Scientist: I have a target and a starting binder here. The target is a DUF2264 domain-containing protein from Bacteroidota, and the chain shown may be only one domain of it.
Target sequence: MKKCVPIQELDEAMNRMIRHSEFCERMIAPDGTYPAFGRSVTYRTAAFQSLADVALRKKLPSHVSPAQVRCALTAVHRNMYEGNQNFDKDGWLVLGFNGHQPECADGYTSTGSLYMATLSFLPLGLPADDPFWTDAYADWTSKKAWKGGHLHKDYKVEY
The binder is a 70-residue minibinder, mostly helical.
Starting binder: LSRSLFRAFLALADDADDDELAEPRADFLRKIRDLSEEFAESGGDDTDEGLARFFAKLDEIVDEYEAARR

Co-folded model of the target and the binder:
Amino acid sequence: MKKCVPIQELDEAMNRMIRHSEFCERMIAPDGTYPAFGRSVTYRTAAFQSLADVALRKKLPSHVSPAQVRCALTAVHRNMYEGNQNFDKDGWLVLGFNGHQPECADGYTSTGSLYMATLSFLPLGLPADDPFWTDAYADWTSKKAWKGGHLHKDYKVEY
Amino acid sequence: LSRSLFRAFLALADDADDDELAEPRADFLRKIRDLSEEFAESGGDDTDEGLARFFAKLDEIVDEYEAARR
């Protein structure tokens, strides 16, 4: 049975998630890497849950397009999952960040709990004709910045 | 687990602008949506067995699409 949460608390939680999603989107380097820090590092791309969820809910800020989120998450997912280094012979994630690195996990973390890494794939819930999938390639914020592209719309002084 | 989702996500992301793959891509996404609805109707069975069953079906859908996209 789900707990009923007051409307004000839901709005505040959503706003925090949206602000966190902006931070996460900026953390993705032009080559699709991101910093390996925090207690949840072995959950890998679960770090992008907020970005993926905000995209699924159609709540992205106006300066963050669905296409740039798709492209940023694709780059991250390639780096993490395209090779075999993160999977055991049965296809389960190993404890680590890139390969078997059990030292980075709390002692009570089981490999079964690593399914939380799937949370960055939440946009798979969007239909095939959604702009998230169909819009043309777009650079994400960090990639625009390092290419010397147009960046002024990403920072409004009046916030 | 995450490999199946990665394969699905990558296929969608890589083929977005390929007109020859429009029909296979639409069929692929339709099957994924049908699978998601099936999982939701089962109450979102997030036990190890439920998740394994879900990802096995997802692998089949992705394999079919990858064969089509060559």
């Amino acid at each position: 049975m789900k707990k009923c949460v007051p409307i004000q608390e839901l709005d505040e939680a959503m706003n925090r998630m949206i602000r966190h999603s902006e931070f996460c989107e900026r953390m993705i380097a032009p080559d699709g890497t991101y910093p390996a820090f925090g207690r949840s590092v072995t959950y890998r791309t679960a770090a992008f849950q907020s970005l993926a969820d905000v995209a699924l809910r159609k709540k992205l800020p106006s300066h963050v397009s669905p296409a740039q989120v798709r492209c940023a998450l694709t780059a991250v997912h390639r780096n993490m999952y395209e090779g075999n280094q993160n999977f055991d012979k049965d296809g389960w994630l190993v404890l680590g960040f890139n390969g078997h690195q059990p030292e980075c996990a709390d002692g009570y973390t089981s490999t079964g709990s690593l399914y939380m890494a799937t949370l960055s794939f939440l946009p798979l819930g969007l239909p095939a004709d959604d702009p998230f999938w169909t819009d043309a390639y777009a650079d994400w914020t960090s990639k625009k910045a390092w290419k010397g592209g147009h960046l002024h719309k990403d920072y409004k002084v009046e916030y | 687990l995450s490999r199946s989702l990665f394969r699905a996500f990558l296929a969608l992301a890589d083929d977005a602008d390929d007109d020859e793959l429009a029909e296979p891509r639409a069929d692929f996404l339709r099957k994924i949506r049908d699978l998601s609805e099936e999982f939701a109707e089962s109450g979102g069975d997030d036990t190890d067995e439920g998740l394994a069953r879900f990802f096995a079906k997802l692998d089949e859908i992705v394999d079919e699409y990858e064969a089509a996209r060559r």
How does it sit on the target?

Colleague: The modelling gives it no placement that can be trusted, so I can't say which target residues its side chains touch. The target surface of interest mixes greasy residues such as L73, F121, L124 and W133 with charged ones such as R70, R78 and E82. Everything we discuss, structures and binding effects alike, is computed; none of it is measured in a laboratory.

Scientist: The starting design is the template, then. Take F9V, in the binder's helix 1, where F9's contacts are unknown. Does this swap make the binder stick better to the target?

Colleague: No, it is predicted to make binding worse, so the template stays. V9 has no reliable placement either. A likely reason is size: valine keeps the greasy character but offers much less surface than phenylalanine's ring.

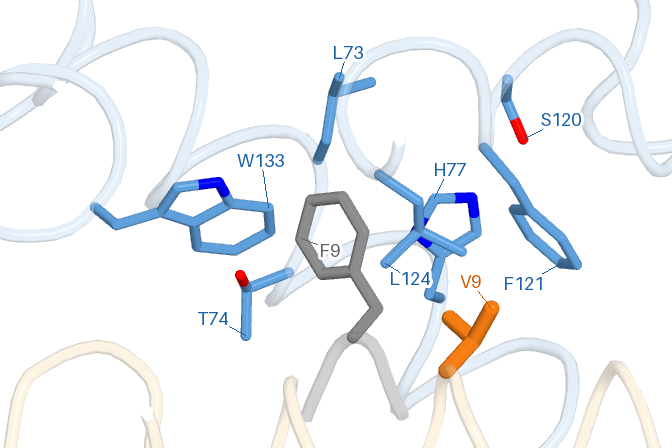
Close-up of F9V, with the old side chain in gray, the new one in orange and target residues L73, T74, H77, S120, F121, L124 and W133 in blue. Dashes in these pictures mark polar contacts in a single prediction; the discussion ignores those that don't recur across predictions.

Scientist: Next is L12Y, further along helix 1. L12's partners are equally unclear. Does the variant gain or lose affinity for the target?

Colleague: Neither; predicted affinity is unchanged, and the template stays. Y12 can't be placed with confidence, so no contact explains the tie. Exchanging leucine for a larger, partly polar ring simply seems to be tolerated.

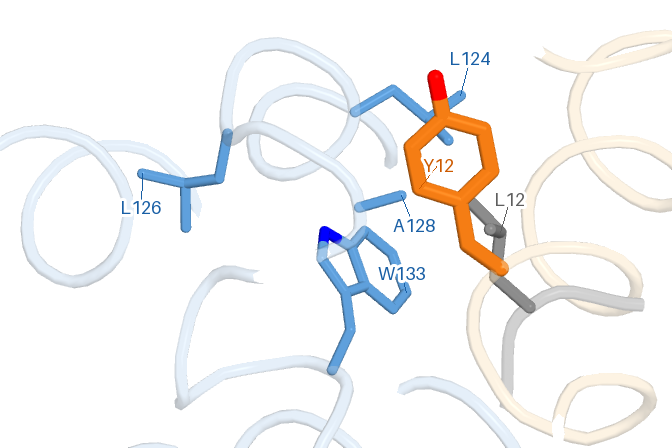
Close-up of L12Y, with target residues L124, L126, A128 and W133 drawn.

Scientist: Now L5M + F9Y, both in helix 1, with no dependable contacts for L5 or F9. Does this pair lose affinity for the target?

Colleague: Yes, a loss is predicted, and the template is kept. Neither new side chain has a trustworthy position. Tyrosine adds a polar hydroxyl to the ring at 9, which may suit greasy surroundings less well, but the two swaps come together and the blame can't be divided.

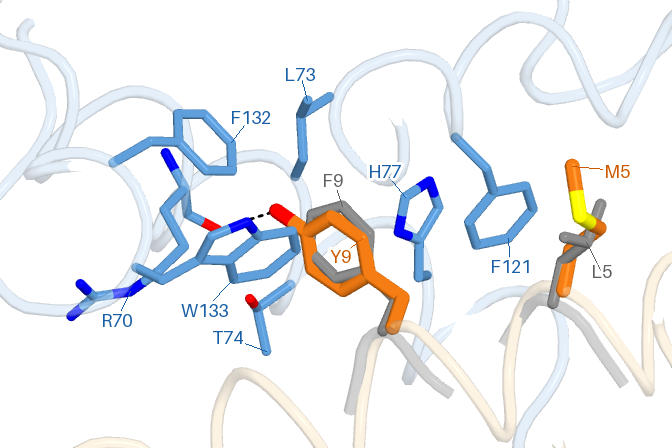
Close-up of L5M + F9Y, with target residues R70, L73, T74, H77, F121, F132 and W133 drawn.

Scientist: What about L5P alone? It puts a proline into helix 1, at a residue whose contacts we still can't read. Does it improve binding?

Colleague: No, predicted binding stays roughly where it was, and so does the template. That is surprising, since proline usually disturbs a helix. With no clear pose before or after, the contacts can't explain it.

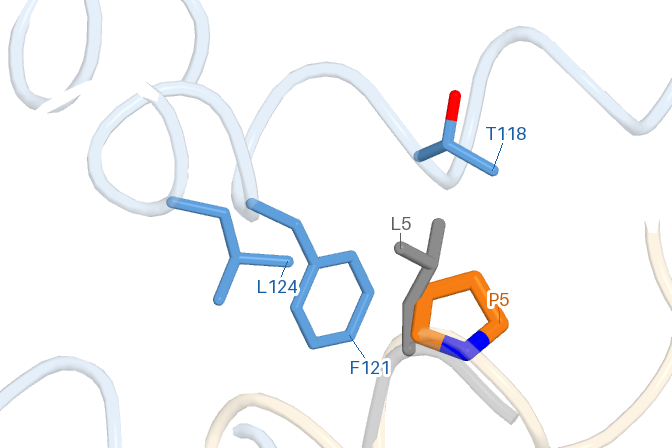
Close-up of L5P, with target residues T118, F121 and L124 drawn.

Scientist: The next step is L1F + F6N. L1 lies in the loop at the start of the chain and F6 in helix 1, both without known partners. Is affinity gained or lost?

Colleague: The model expects it to lose affinity, so the template carries on. F1 and N6 remain unplaced. Asparagine replaces a large greasy ring with a small polar group, a plausible cost, though L1F may contribute too.

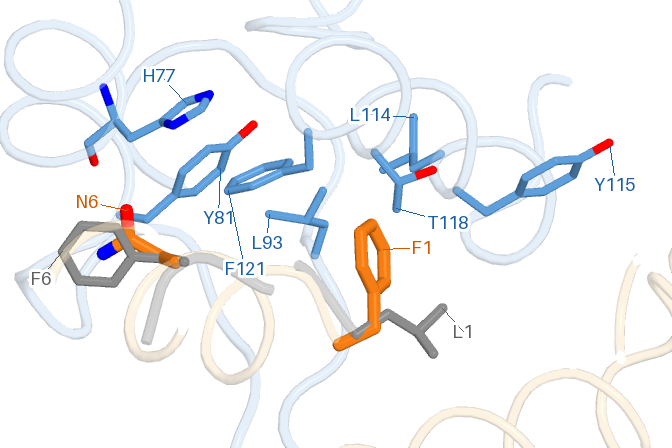
Close-up of L1F + F6N, with target residues H77, Y81, L93, L114, Y115, T118 and F121 drawn.

Scientist: A13V adds a little bulk in helix 1, where A13's contacts are unresolved. Does that cost affinity?

Colleague: No, affinity is predicted to be preserved, with no gain to carry forward. V13 has no dependable contacts. The change from alanine to valine is small and stays nonpolar, which may be why little happens.

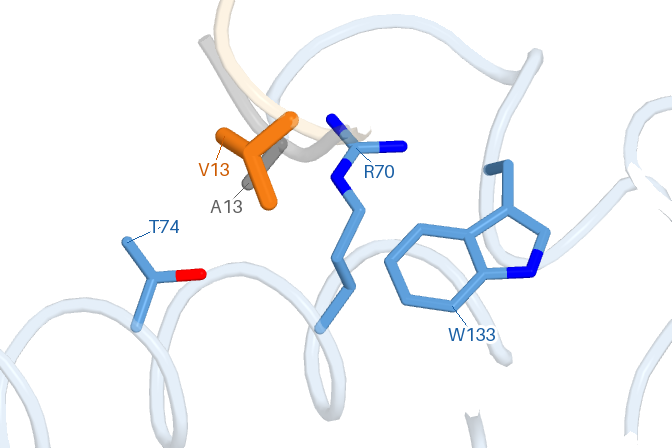
Close-up of A13V, with target residues R70, T74 and W133 drawn.

Scientist: D14P is next door in helix 1. It removes an acidic side chain whose partner, if any, is unknown. Does it help the binder stick?

Colleague: No, binding is predicted to get worse, and the template stays. P14 gives no reliable pose. Losing the negative charge is a likely cost on a surface that carries R70 and R78.

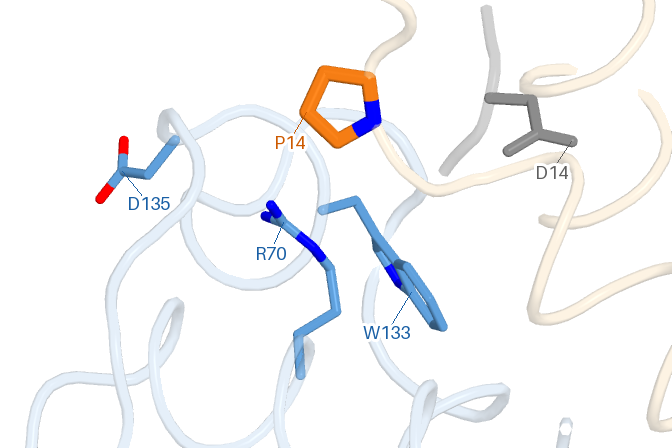
Close-up of D14P, with the old binder laid onto the new pose and target residues R70, W133 and D135 drawn.

Scientist: Then R3E + R33L, one swap in helix 1 and one in helix 2. Neither arginine has a known contact. Does affinity rise or fall?

Colleague: It falls, by prediction, and the pair is dropped. E3 and L33 can't be placed confidently. R3E reverses a charge, and a negative side chain may be unwelcome near the target's E82, but R33L could equally be responsible.

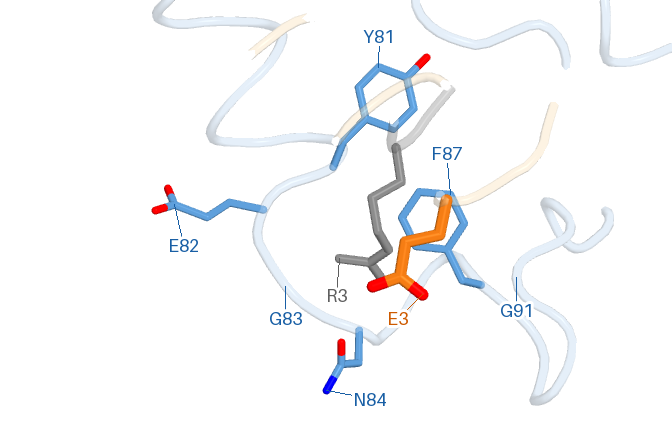
Close-up of R3E from the R3E + R33L pair, with target residues Y81, E82, G83, N84, F87 and G91 drawn.

Scientist: L1Y + F9A touches the opening loop and helix 1 again, still with no readable contacts for L1 or F9. Does this variant lose affinity?

Colleague: Yes, the prediction is a loss, and the template stands. Y1 and A9 have no clear placement. Alanine leaves very little of the phenylalanine's greasy surface, which probably hurts, although L1Y's share is unknown.

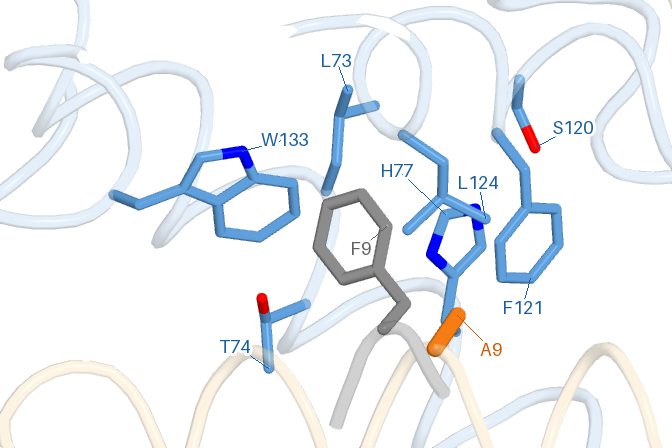
Close-up of F9A from the L1Y + F9A pair, with target residues L73, T74, H77, S120, F121, L124 and W133 drawn.

Scientist: Back to position 12 with L12V, a trimmed version of a helix 1 leucine whose contacts are uncertain. Does it bind better?

Colleague: No, predicted binding is about level, so the template is unchanged. V12 is also without a firm pose. Together with L12Y, this suggests that position 12 is not very particular about side-chain size.

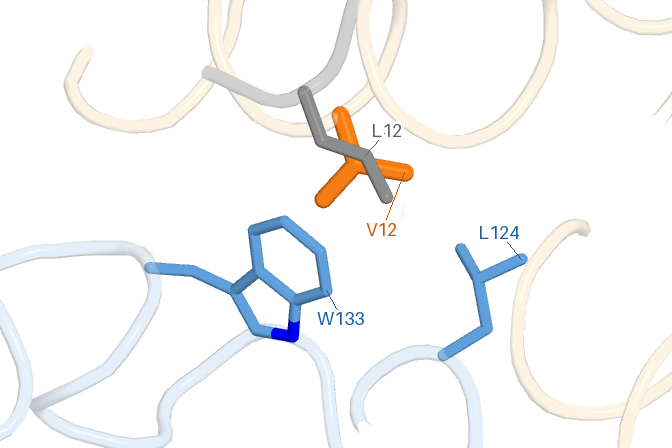
Close-up of L12V, with target residues L124 and W133 drawn.

Scientist: L1S + L10I pairs a loop swap with one in helix 1. The contacts of both leucines are unknown. Does it gain or lose affinity?

Colleague: It is predicted to gain affinity, and this pair becomes the template. Its contacts can now be read: the side chain of S1 hydrogen-bonds to the backbone of the target's G91, and I10 rests against the target's R78. Serine can form a hydrogen bond that leucine cannot, which may help, but the gain belongs to the pair.

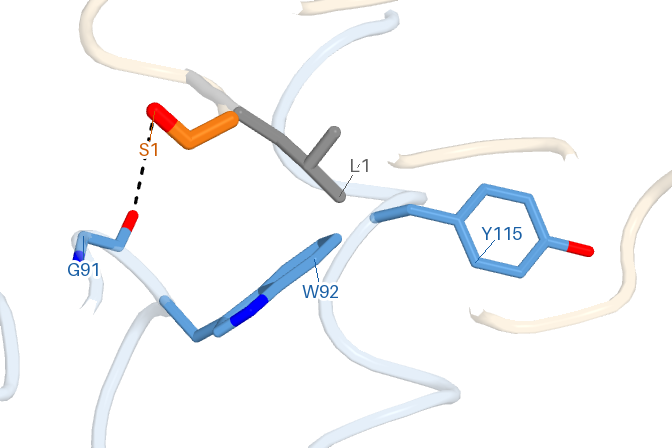
Close-up of L1S from the L1S + L10I pair, with target residues G91, W92 and Y115 drawn.

Scientist: From that template, I10T + D17G. I10 in helix 1 lies against the target's R78, while D17, in the loop after the helix, only grazes T134. Does the pair lose affinity?

Colleague: No, it is predicted to gain, and it becomes the template. T10 still lies against R78, and the backbone of G17 hydrogen-bonds with the backbone of T134. Elsewhere, A13 now meets R70, and R25's side chain hydrogen-bonds to the backbone of W133. Glycine's lack of a side chain may let the loop come close, though the two swaps aren't separated.

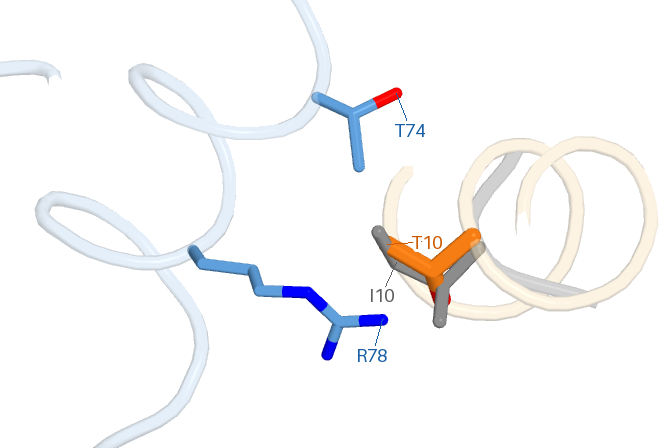
Close-up of I10T from the I10T + D17G pair, with target residues T74 and R78 drawn.

Scientist: L29P moves to helix 2, where L29 sits against the target's L124 and A128. Does the binder stick better with proline there?

Colleague: No, binding is predicted to be far worse, and the template is kept. The trustworthy pose disappears, so P29 has no contacts to report. Proline gives up leucine's greasy reach and fits poorly inside a helix; either could explain the collapse.

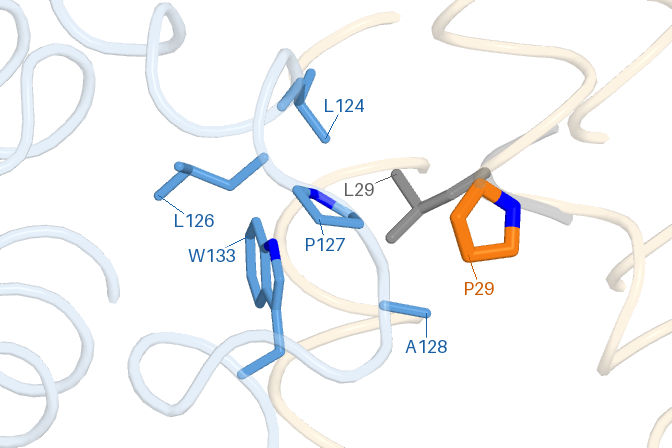
Close-up of L29P, with target residues L124, L126, P127, A128 and W133 drawn.

Scientist: R33H is also in helix 2. In the template, R33 holds no steady contact with the target. Which way does affinity go?

Colleague: Up, according to the prediction, and R33H joins the template. H33's side chain hydrogen-bonds to the backbone of L124 and lies against G125. Histidine's compact, polar ring probably suits this spot better than a long, charged arginine.

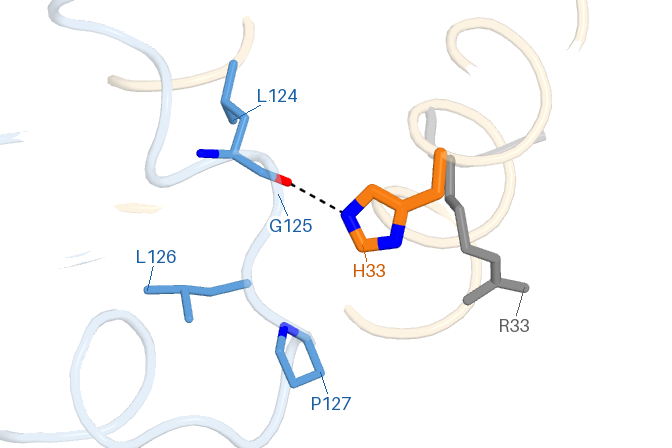
Close-up of R33H, with target residues L124, G125, L126 and P127 drawn.

Scientist: Then P24L, near the start of helix 2, where P24 has no steady target contact. Is affinity lost?

Colleague: No, a gain is predicted, and P24L is carried forward. L24 doesn't touch the target steadily either. Elsewhere, F9 picks up L124 and A16 picks up R70, while R25 loses both its hydrogen bond to W133's backbone and its packing there. Those mixed changes don't clearly explain the gain.

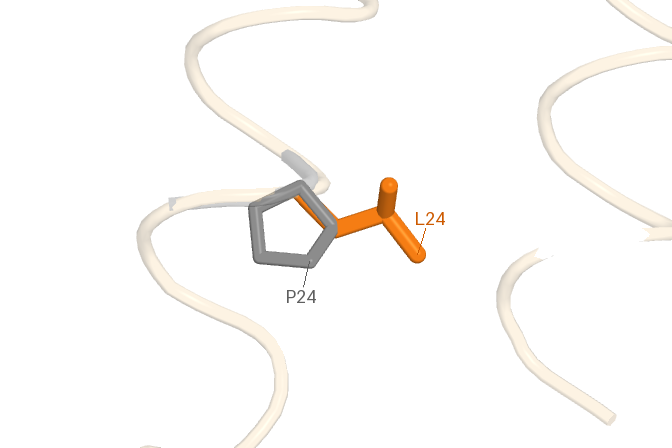
Close-up of P24L, with no target residue close enough to be drawn.

Scientist: T10I + E23D restores isoleucine in helix 1 and shortens an acid in helix 2. T10 lies against the target's R78; E23 has no steady contact. Does it improve binding?

Colleague: No, predicted binding hardly moves, and the template stays. I10 keeps the R78 contact and D23 still lacks one. F9 loses P123 and A13 loses R70, yet the overall prediction is level. Both residues at 10 can cover R78, which may be why the exchange matters little.

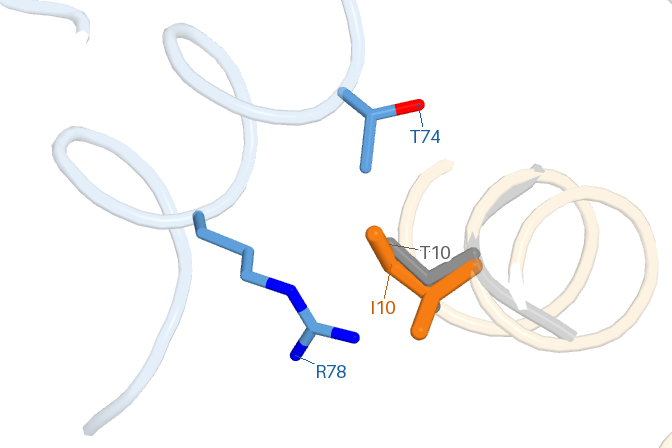
Close-up of T10I from the T10I + E23D pair, with target residues T74 and R78 drawn.

Scientist: And H33M, in helix 2? H33 currently hydrogen-bonds to the backbone of L124 and lies against G125. Does affinity go up or down?

Colleague: Down, by prediction, so H33 stays. M33 only brushes L124 and G125, and the hydrogen bond is gone. Methionine's greasy side chain is a poor substitute for histidine's polar ring in that role, which probably accounts for the loss.

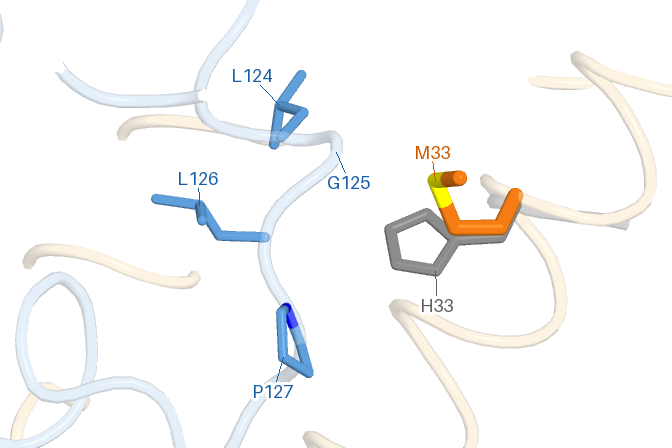
Close-up of H33M, with target residues L124, G125, L126 and P127 drawn.

Scientist: So which design is the overall best, and how does it sit?

Colleague: The template that includes P24L, predicted to bind far better than the start.
Final binder: SSRSLFRAFTALADDAGDDELAELRADFLRKIHDLSEEFAESGGDDTDEGLARFFAKLDEIVDEYEAARR
Its modelled pose is confident. F9 is the greasy centre, surrounded by the target's L73, T74, H77, F121, P123, L124, F132 and W133. F6 reaches H77, R78, Y81, E82 and F121, and L5 meets T118 and F121. D14 forms a salt bridge with R78, and R3 hydrogen-bonds to N84 and covers F87. S1, G17, L29 and H33 hold the contacts already described.

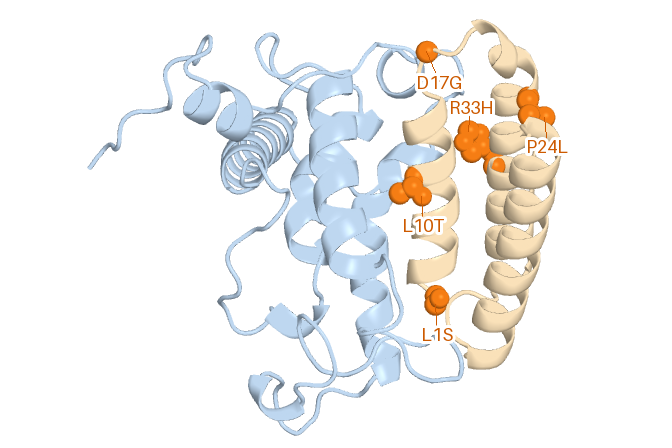
The whole final complex, with the target in pale blue, the binder in pale orange and the side chains that differ from the start as orange spheres.

Scientist: What does this target want from a binder?

Colleague: The predictions favor a large, purely greasy ring at 9: valine alone loses, and tyrosine and alanine both appear in losing pairs. They also favor leucine rather than proline at 29, against L124 and A128, and histidine at 33, where arginine and methionine both do worse. An acid at 14 suits R78, and proline there is worth avoiding.

Other lessons carry more doubt because the swaps came in pairs. Small, polar serine at 1 looks better than a bulky ring, glycine at 17 fits close to the target's backbone, and R3 and F6 look worth keeping. Position 10 accepts threonine or isoleucine beside R78. Positions 12 and 13 tolerate modest changes, and 5 even accepts proline, but those were judged before the pose was clear. Leucine at 24 is favored over proline for reasons the contacts don't show.